Designing a minibinder against yeast Ure2

Our target is the GST N-terminal domain of the transcriptional regulator Ure2 from Saccharomyces cerevisiae: EGYTLFSHRSAPNGFKVAIVLSELGFHYNTIFLDFNLGEHRAPEFVSVNPNARVPALIDHGMDNLSIWESGAILLHLVNKYYKET

We start from this 93-residue minibinder: SRKEEIARKLVRILLRSAEFSELMHPSPREALRDFGEVALIVFSALAKVLGNPDIIEYVRSIFAKAAEEGITPKEFLRPAFEKFGLEKYDPEN

In silico complex, binder last:
Amino acid sequence: EGYTLFSHRSAPNGFKVAIVLSELGFHYNTIFLDFNLGEHRAPEFVSVNPNARVPALIDHGMDNLSIWESGAILLHLVNKYYKET
Amino acid sequence: SRKEEIARKLVRILLRSAEFSELMHPSPREALRDFGEVALIVFSALAKVLGNPDIIEYVRSIFAKAAEEGITPKEFLRPAFEKFGLEKYDPEN
């Protein structure tokens, strides 16, 4: 039920994913990680993306499946929308 | 139809993403490079939805030259839209 997008305020790739989420009508919230405080390297986020990079996505409708790399996220969302319509 | 609804959303993603990349990157070369990931993924989906693989084949064939010439993401979209009649899915039409 919805998505969680992990992003950085200065990273265009996170916003590109948000555009796709919004245009496809998916419900999501965004968590902005503070890279100056090292939140991308914190255990809480590394459990989502072991590469410690944004964007990363949790698909709550698929048992909190975590997905990272902007291309993989975009492909997942487009394929999900195609199957659901 | 469902295919037309999906095509309209995919076209809107292309237009919104192109506009965003141009805003984030004043250099057309950088904007097109940034846009290219979204473009290739979405055009592939559009080709599948419309049952026309020539769409993504054409887009791939012109991307390298467009990147070399430094055209904007919106200018990059225009020849593909004209060739395959995709402007009919533009919500502004």
């Amino acid at each position: 039920e919805g998505y969680t997008l992990f992003s950085h305020r200065s990273a265009p790739n996170g916003f590109k994913v948000a555009i796709v989420l919004s245009e496809l009508g998916f419900h999501y919230n965004t968590i902005f990680l503070d890279f100056n405080l090292g939140e991308h390297r914190a255990p809480e986020f590394v459990s989502v993306n072991p590469n410690a990079r944004v964007p990363a996505l949790i698909d709550h409708g698929m048992d909190n499946l975590s997905i990272w790399e902007s291309g993989a996220i975009l492909l997942h969302l487009v394929n999900k929308y195609y199957k659901e319509t | 139809s469902r295919k037309e609804e999906i095509a309209r959303k995919l076209v809107r993603i292309l237009l919104r993403s192109a506009e965003f990349s141009e805003l984030m990157h004043p250099s057309p070369r950088e904007a097109l490079r940034d846009f290219g990931e979204v473009a290739l993924i979405v055009f592939s989906a559009l080709a599948k939805v419309l049952g026309n693989p020539d769409i993504i084949e054409y887009v791939r064939s012109i991307f390298a030259k467009a990147a070399e010439e430094g055209i904007t993401p919106k200018e990059f979209l225009r020849p593909a839209f004209e060739k395959f009649g995709l402007e009919k899915y533009d919500p502004e039409n």

The site is mostly helical. One stretch of the target, from P12 to L24, sets the charges of K16 and E23 among nonpolar side chains. Another, from S70 to T85, offers L74, L75, Y81 and Y82. The binder meets them with its first two helices.

All structures and outcomes here are computed predictions, untested by experiment. Each mutant carries replacements in the binder and is compared with the parent, the best design so far.

We begin with I13H/R16H/D34Y. In helix 1, I13 rests against target V20, E23 and L24, and R16 forms a salt bridge with that glutamate. In helix 2, D34 pairs with target K16. The mutant underperforms badly in silico. It has no reliably modelled complex, so we can only suspect the cost of giving up both charge pairs and a nonpolar contact.

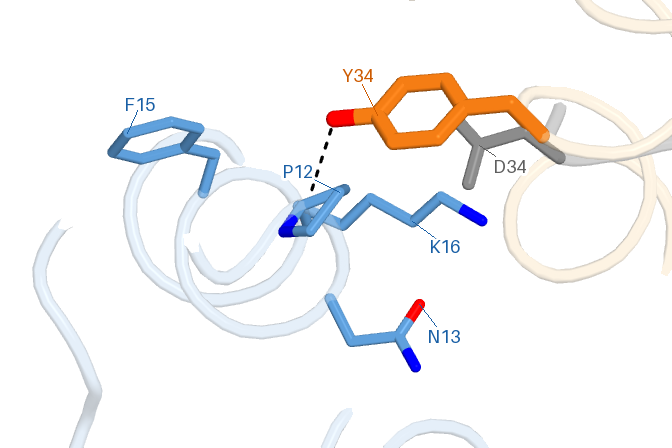
D34Y is shown with the old side chain in gray, the new one in orange, and target P12, N13, F15 and K16 in blue. The close-ups each come from a single predicted structure, whose polar contacts are dashed; the text follows the consensus of the predictions, so the two can differ.

I6L/R16N changes a helix 1 isoleucine touching target Y81 and T85, along with the arginine paired with target E23. This too falls far below the parent. L6 now meets target Y81 and Y82, while N16 offers the glutamate only a hydrogen bond. Losing the charge may matter, though we cannot separate the replacements.

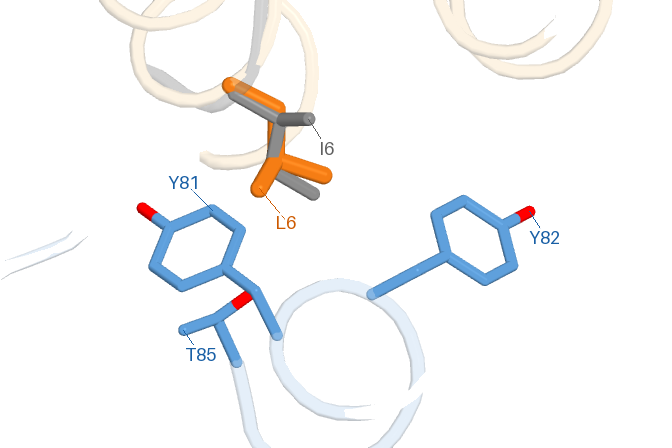
I6L appears beside target Y81, Y82 and T85.

Now take F20Y/D34W/E37K. F20, in helix 1, covers target P12, F15, K16 and I19. In helix 2, D34 and E37 both pair with target K16, and E37 also hydrogen-bonds to target S70 and the backbone of G71. In silico, the mutant underperforms by a wide margin. Y20 and W34 both find contacts, but both salt bridges are gone and K37 sits near the target lysine, making repulsion a likely contributor.

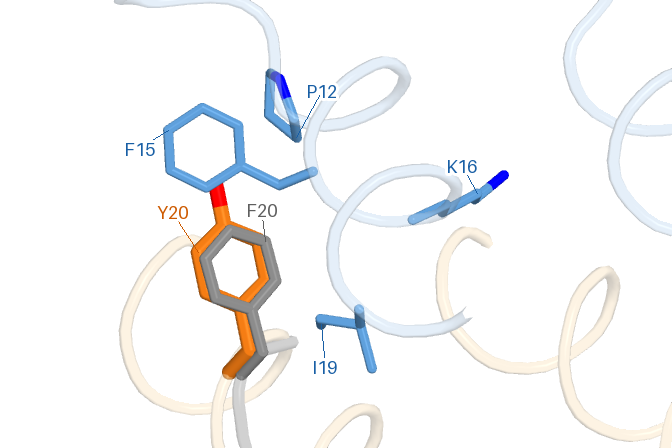
F20Y is drawn with target P12, F15, K16 and I19.

I13V/F20I/D34W revisits the isoleucine by target V20, E23 and L24, the phenylalanine over target F15 and I19, and the aspartate paired with target K16. It outperforms the starting design in silico and becomes the parent. V13 and I20 touch less than their predecessors, but W34 lies against target P12, F15 and K16 and hydrogen-bonds to the proline's backbone. Binder M24 joins that patch, and I41 reaches target V78. Added nonpolar burial may outweigh the lost salt bridge.

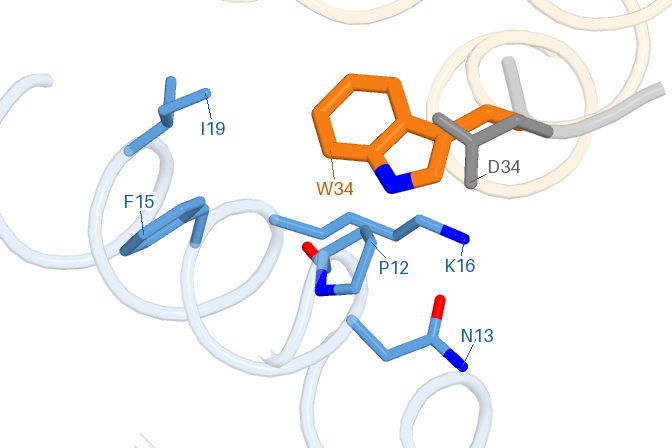
D34W sits among target P12, F15, K16 and I19.

V13I/W34D/S44E restores two starting residues and changes a helix 2 serine with no lasting target contact. V13 touches target E23 and L24, and W34 covers the patch around target P12. The result is a steep drop. I13 regains target V20, D34 regains its salt bridge and E44 finds no partner, while M24 loses target P12. This suggests that the charge pair is a poor substitute for covering the patch.

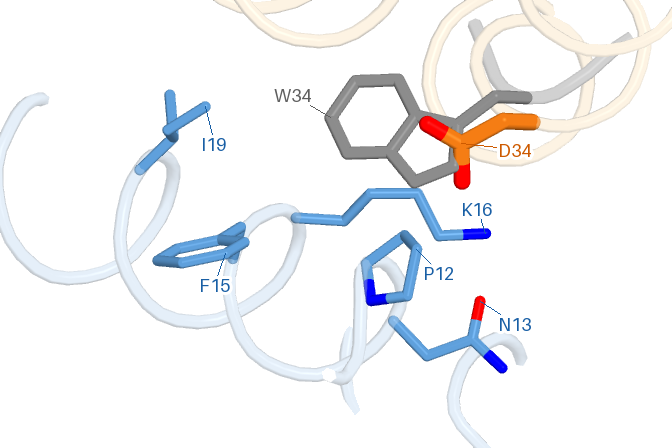
W34D is shown near target P12, F15, K16 and I19.

R29K/W34S/E37D lies wholly in helix 2. R29 has no regular partner, W34 covers the proline patch, and E37 links target K16, S70, G71 and L74. The mutant holds level with the parent, which we keep. S34 retains only a backbone hydrogen bond to target K16, and D37 only the salt bridge. The contacts do not explain why so much loss is tolerated.

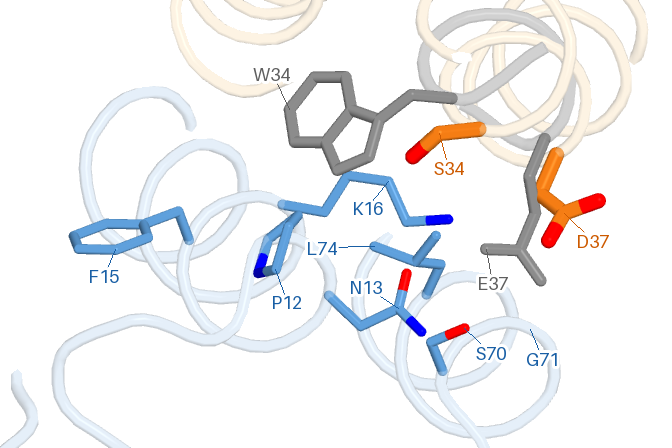
W34S and E37D appear with target P12, K16, S70, G71 and L74.

In E5R/V38A, the helix 1 glutamate starts against target T85 and the helix 2 valine against target K16. The pair underperforms in silico. R5 loses its contact, while A38 still touches the lysine. Either the charge reversal or the smaller side chain could be responsible.

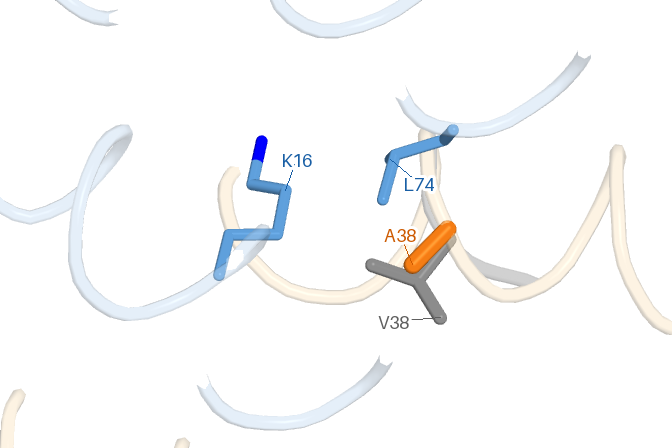
V38A is drawn beside target K16 and L74.

Further along helix 2 comes I41V/A45M. I41 contacts target G71, L74, L75 and V78, whereas A45 only grazes that valine. This mutant outperforms the parent in silico and takes its place. V41 gives up target G71 but keeps the rest, and M45 extends across target V78, N79 and Y82. The long, flexible methionine plausibly fills space that alanine leaves open, although it is not tested alone.

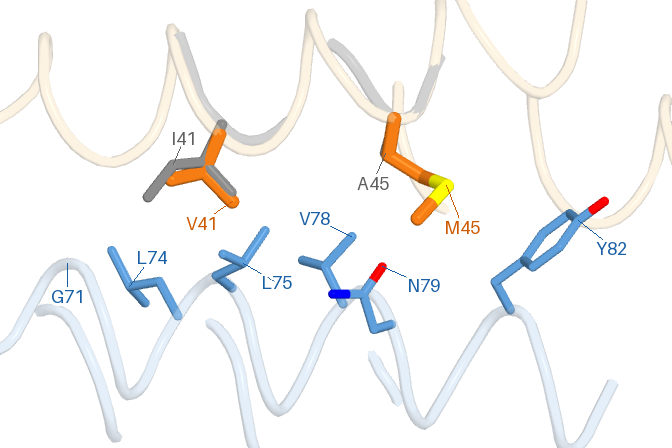
I41V and A45M face target L74, L75, V78, N79 and Y82.

With S17I/L40V/E57N, we change a helix 1 serine that brushes target I19, plus residues in helices 2 and 3 that lack persistent target contacts. There is a slight gain, and all three replacements carry forward. I17 settles against target I19, while V40 and N57 remain off the interface. The new nonpolar pairing is a reasonable explanation.

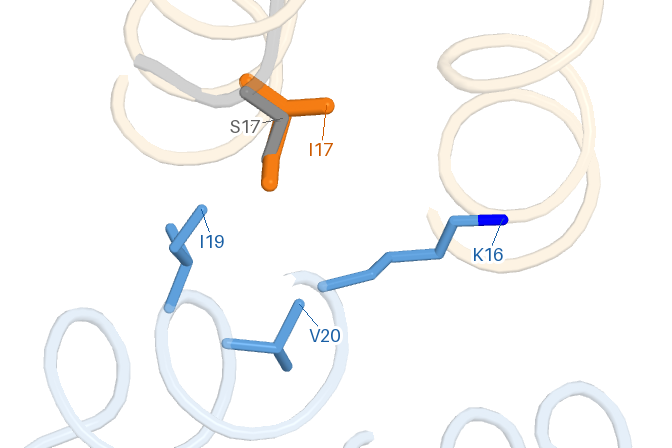
S17I is shown with target K16, I19 and V20.

S27T/R78K alters a loop residue and a helix 4 residue, neither engaged with the target. The prediction is essentially unchanged, and the parent stays. The new side chains find no partners either, and binder R12 loses its salt bridge to target E23 without evident cost.

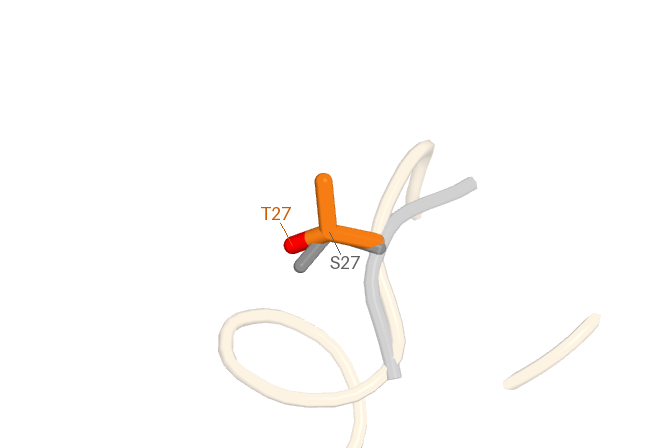
S27T is shown with no target residue near enough to draw.

V13I/H25Q enlarges a valine that now only skims target E23 and L24, and replaces a loop histidine with no stable contact. It ties with the parent and is set aside. I13 meets both target residues more fully and Q25 just reaches target P12, but V41 loses target L75, so small effects may cancel.

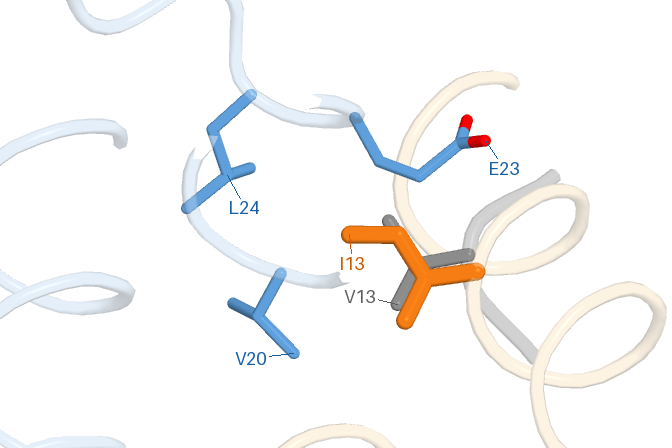
V13I lies beside target V20, E23 and L24.

V13I/W34S combines the same change near target E23 with replacement of the tryptophan on target P12 and K16. In silico it underperforms heavily. I13 gains contacts and S34 hydrogen-bonds to the lysine, but leaves the proline. Losing the large ring is the likelier cause, yet serine is tolerated in R29K/W34S/E37D, so its cost seems to depend on the surrounding sequence.

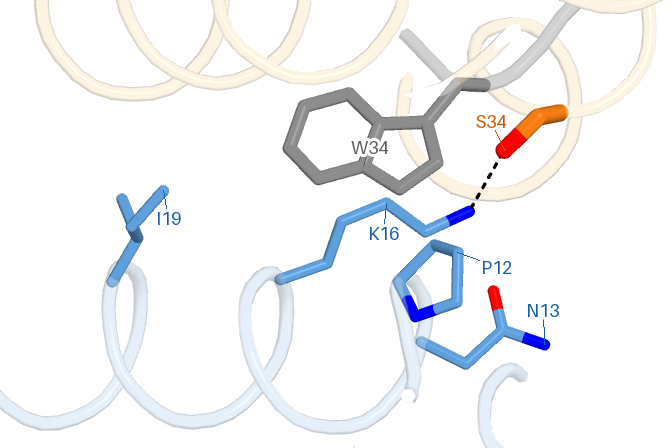
W34S appears with target P12, N13, K16 and I19.

V13I/V42M enlarges two valines at the fringe of contact, V13 near target E23 and L24, and V42, in helix 2, near target V78. We see no real change and keep the parent. I13 closes in on its neighbours and M42 reaches target V20 and V78, while V41 again loses target L75. Extra contact need not improve a design.

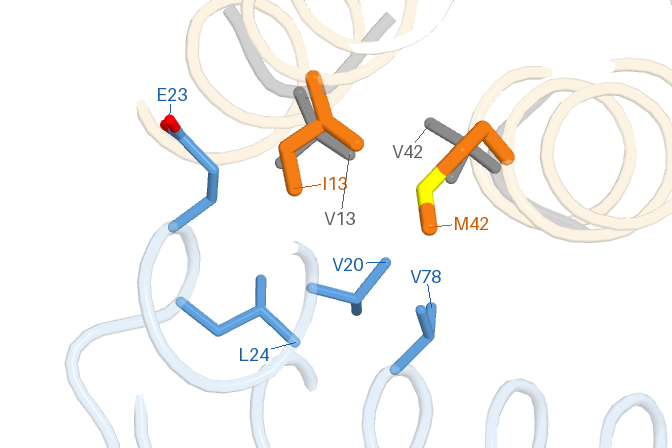
V13I and V42M are drawn with target V20, E23, L24 and V78.

Consider R2M/W34I/E37K. R2, at the start of helix 1, hydrogen-bonds to the target backbone at Y82 and T85. W34 covers target P12, and E37 pairs with target K16. The mutant drastically underperforms in silico, and its placement is too uncertain to read contacts from. As before, a lysine at binder position 37 may repel the target's lysine, though the other replacements could contribute.

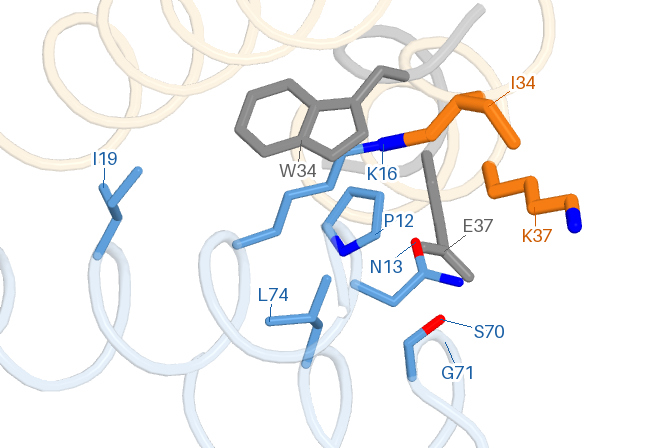
W34I and E37K are shown near target P12, K16, S70 and G71.

W34D/V38A/M45V shrinks three helix 2 side chains, which respectively touch target P12 and K16; K16, V20 and L74; and V78, N79 and Y82. It lands far behind the parent. D34 makes its salt bridge, but A38 scarcely reaches the target and V45 misses target N79. Thinner packing along the helix probably accounts for the decline.

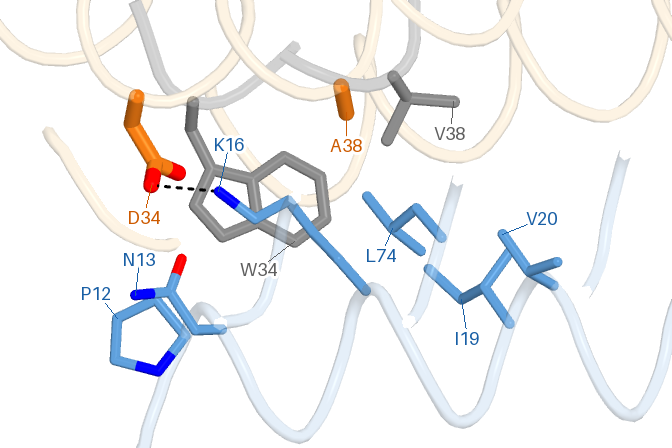
W34D and V38A appear beside target P12, K16, V20 and L74.

In I20Y/V49T, the helix 1 isoleucine leans on target I19 and the helix 2 valine on target Y82. The mutant performs about as well as the parent, which remains. Y20 adds target F15, while T49 nearly loses the tyrosine, so a gain may offset a loss.

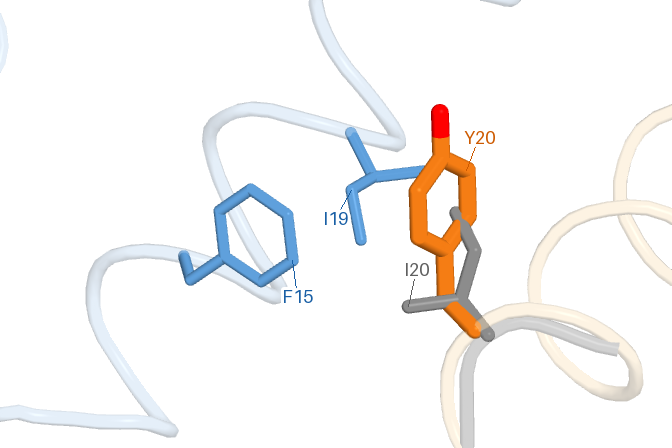
I20Y is drawn next to target F15 and I19.

I20E/M24W/V41I changes the helix 1 residues on target I19 and on P12 and F15, plus the valine against target L74, L75 and V78. Again the comparison is even, and nothing carries forward. Each new residue keeps those contacts, with E20 adding target F15 and I41 adding target G71. These positions appear to allow some variety.

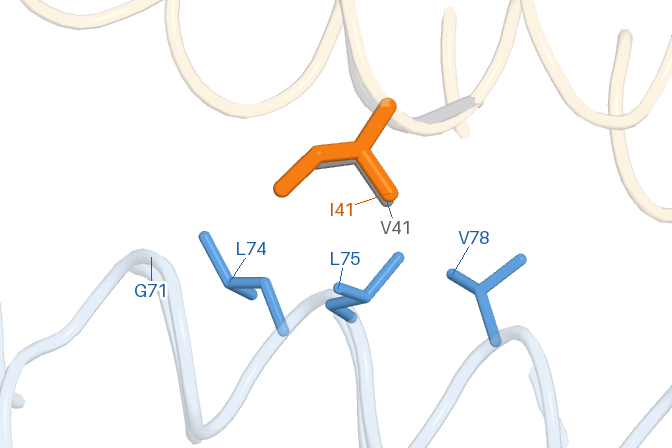
V41I faces target G71, L74, L75 and V78.

W34Q/E37Q puts neutral amides in place of the tryptophan on target P12 and the glutamate linking target K16, S70 and G71. It underperforms sharply in silico. Both glutamines hydrogen-bond to the lysine, but the proline contact, the salt bridge and the bonds to target S70 and G71 disappear. Hydrogen bonds to the lysine apparently cannot make up for these combined losses.

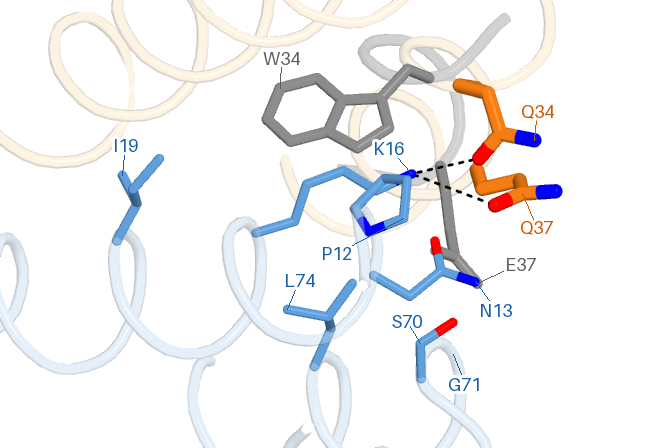
W34Q and E37Q are shown with target P12, K16, S70, G71 and L74.

The best design overall carries I13V/S17I/F20I/D34W/L40V/I41V/A45M/E57N. It far outperforms the start in silico, with a confidently predicted interface, and its sequence is: SRKEEIARKLVRVLLRIAEISELMHPSPREALRWFGEVAVVVFSMLAKVLGNPDIINYVRSIFAKAAEEGITPKEFLRPAFEKFGLEKYDPEN

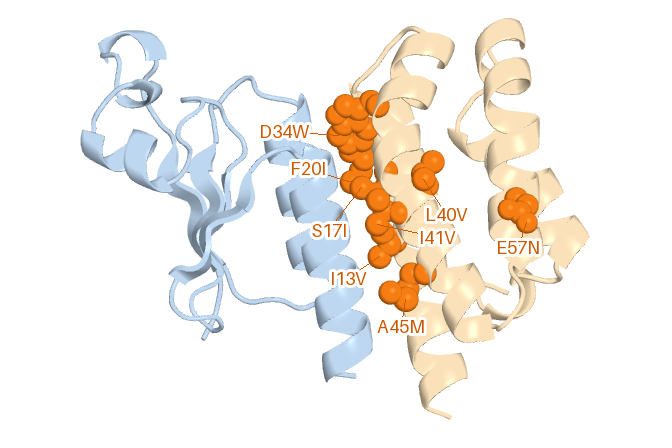
The final complex shows the target in pale blue and the binder in pale orange, with side chains that differ from the start as orange spheres.

So what does this target want? The predictions favor a broad nonpolar face with well-placed charges. On binder helix 2, that means tryptophan at 34 over target P12 and K16, an acidic residue at 37 beside that lysine, and nonpolar side chains at 38, 41 and 45, with methionine at 45 reaching target V78, N79 and Y82. On helix 1, they favor arginine at 16 opposite target E23 and, more tentatively, isoleucine at 17 against target I19. Binder positions 13, 20 and 24 leave some freedom.

The predictions argue against lysine at 37, against giving up the charge at 16, and against shrinking the helix 2 contacts together. Trading the tryptophan at 34 for a smaller polar residue is usually costly, though not always. Because the replacements come in groups, each of these preferences remains an inference.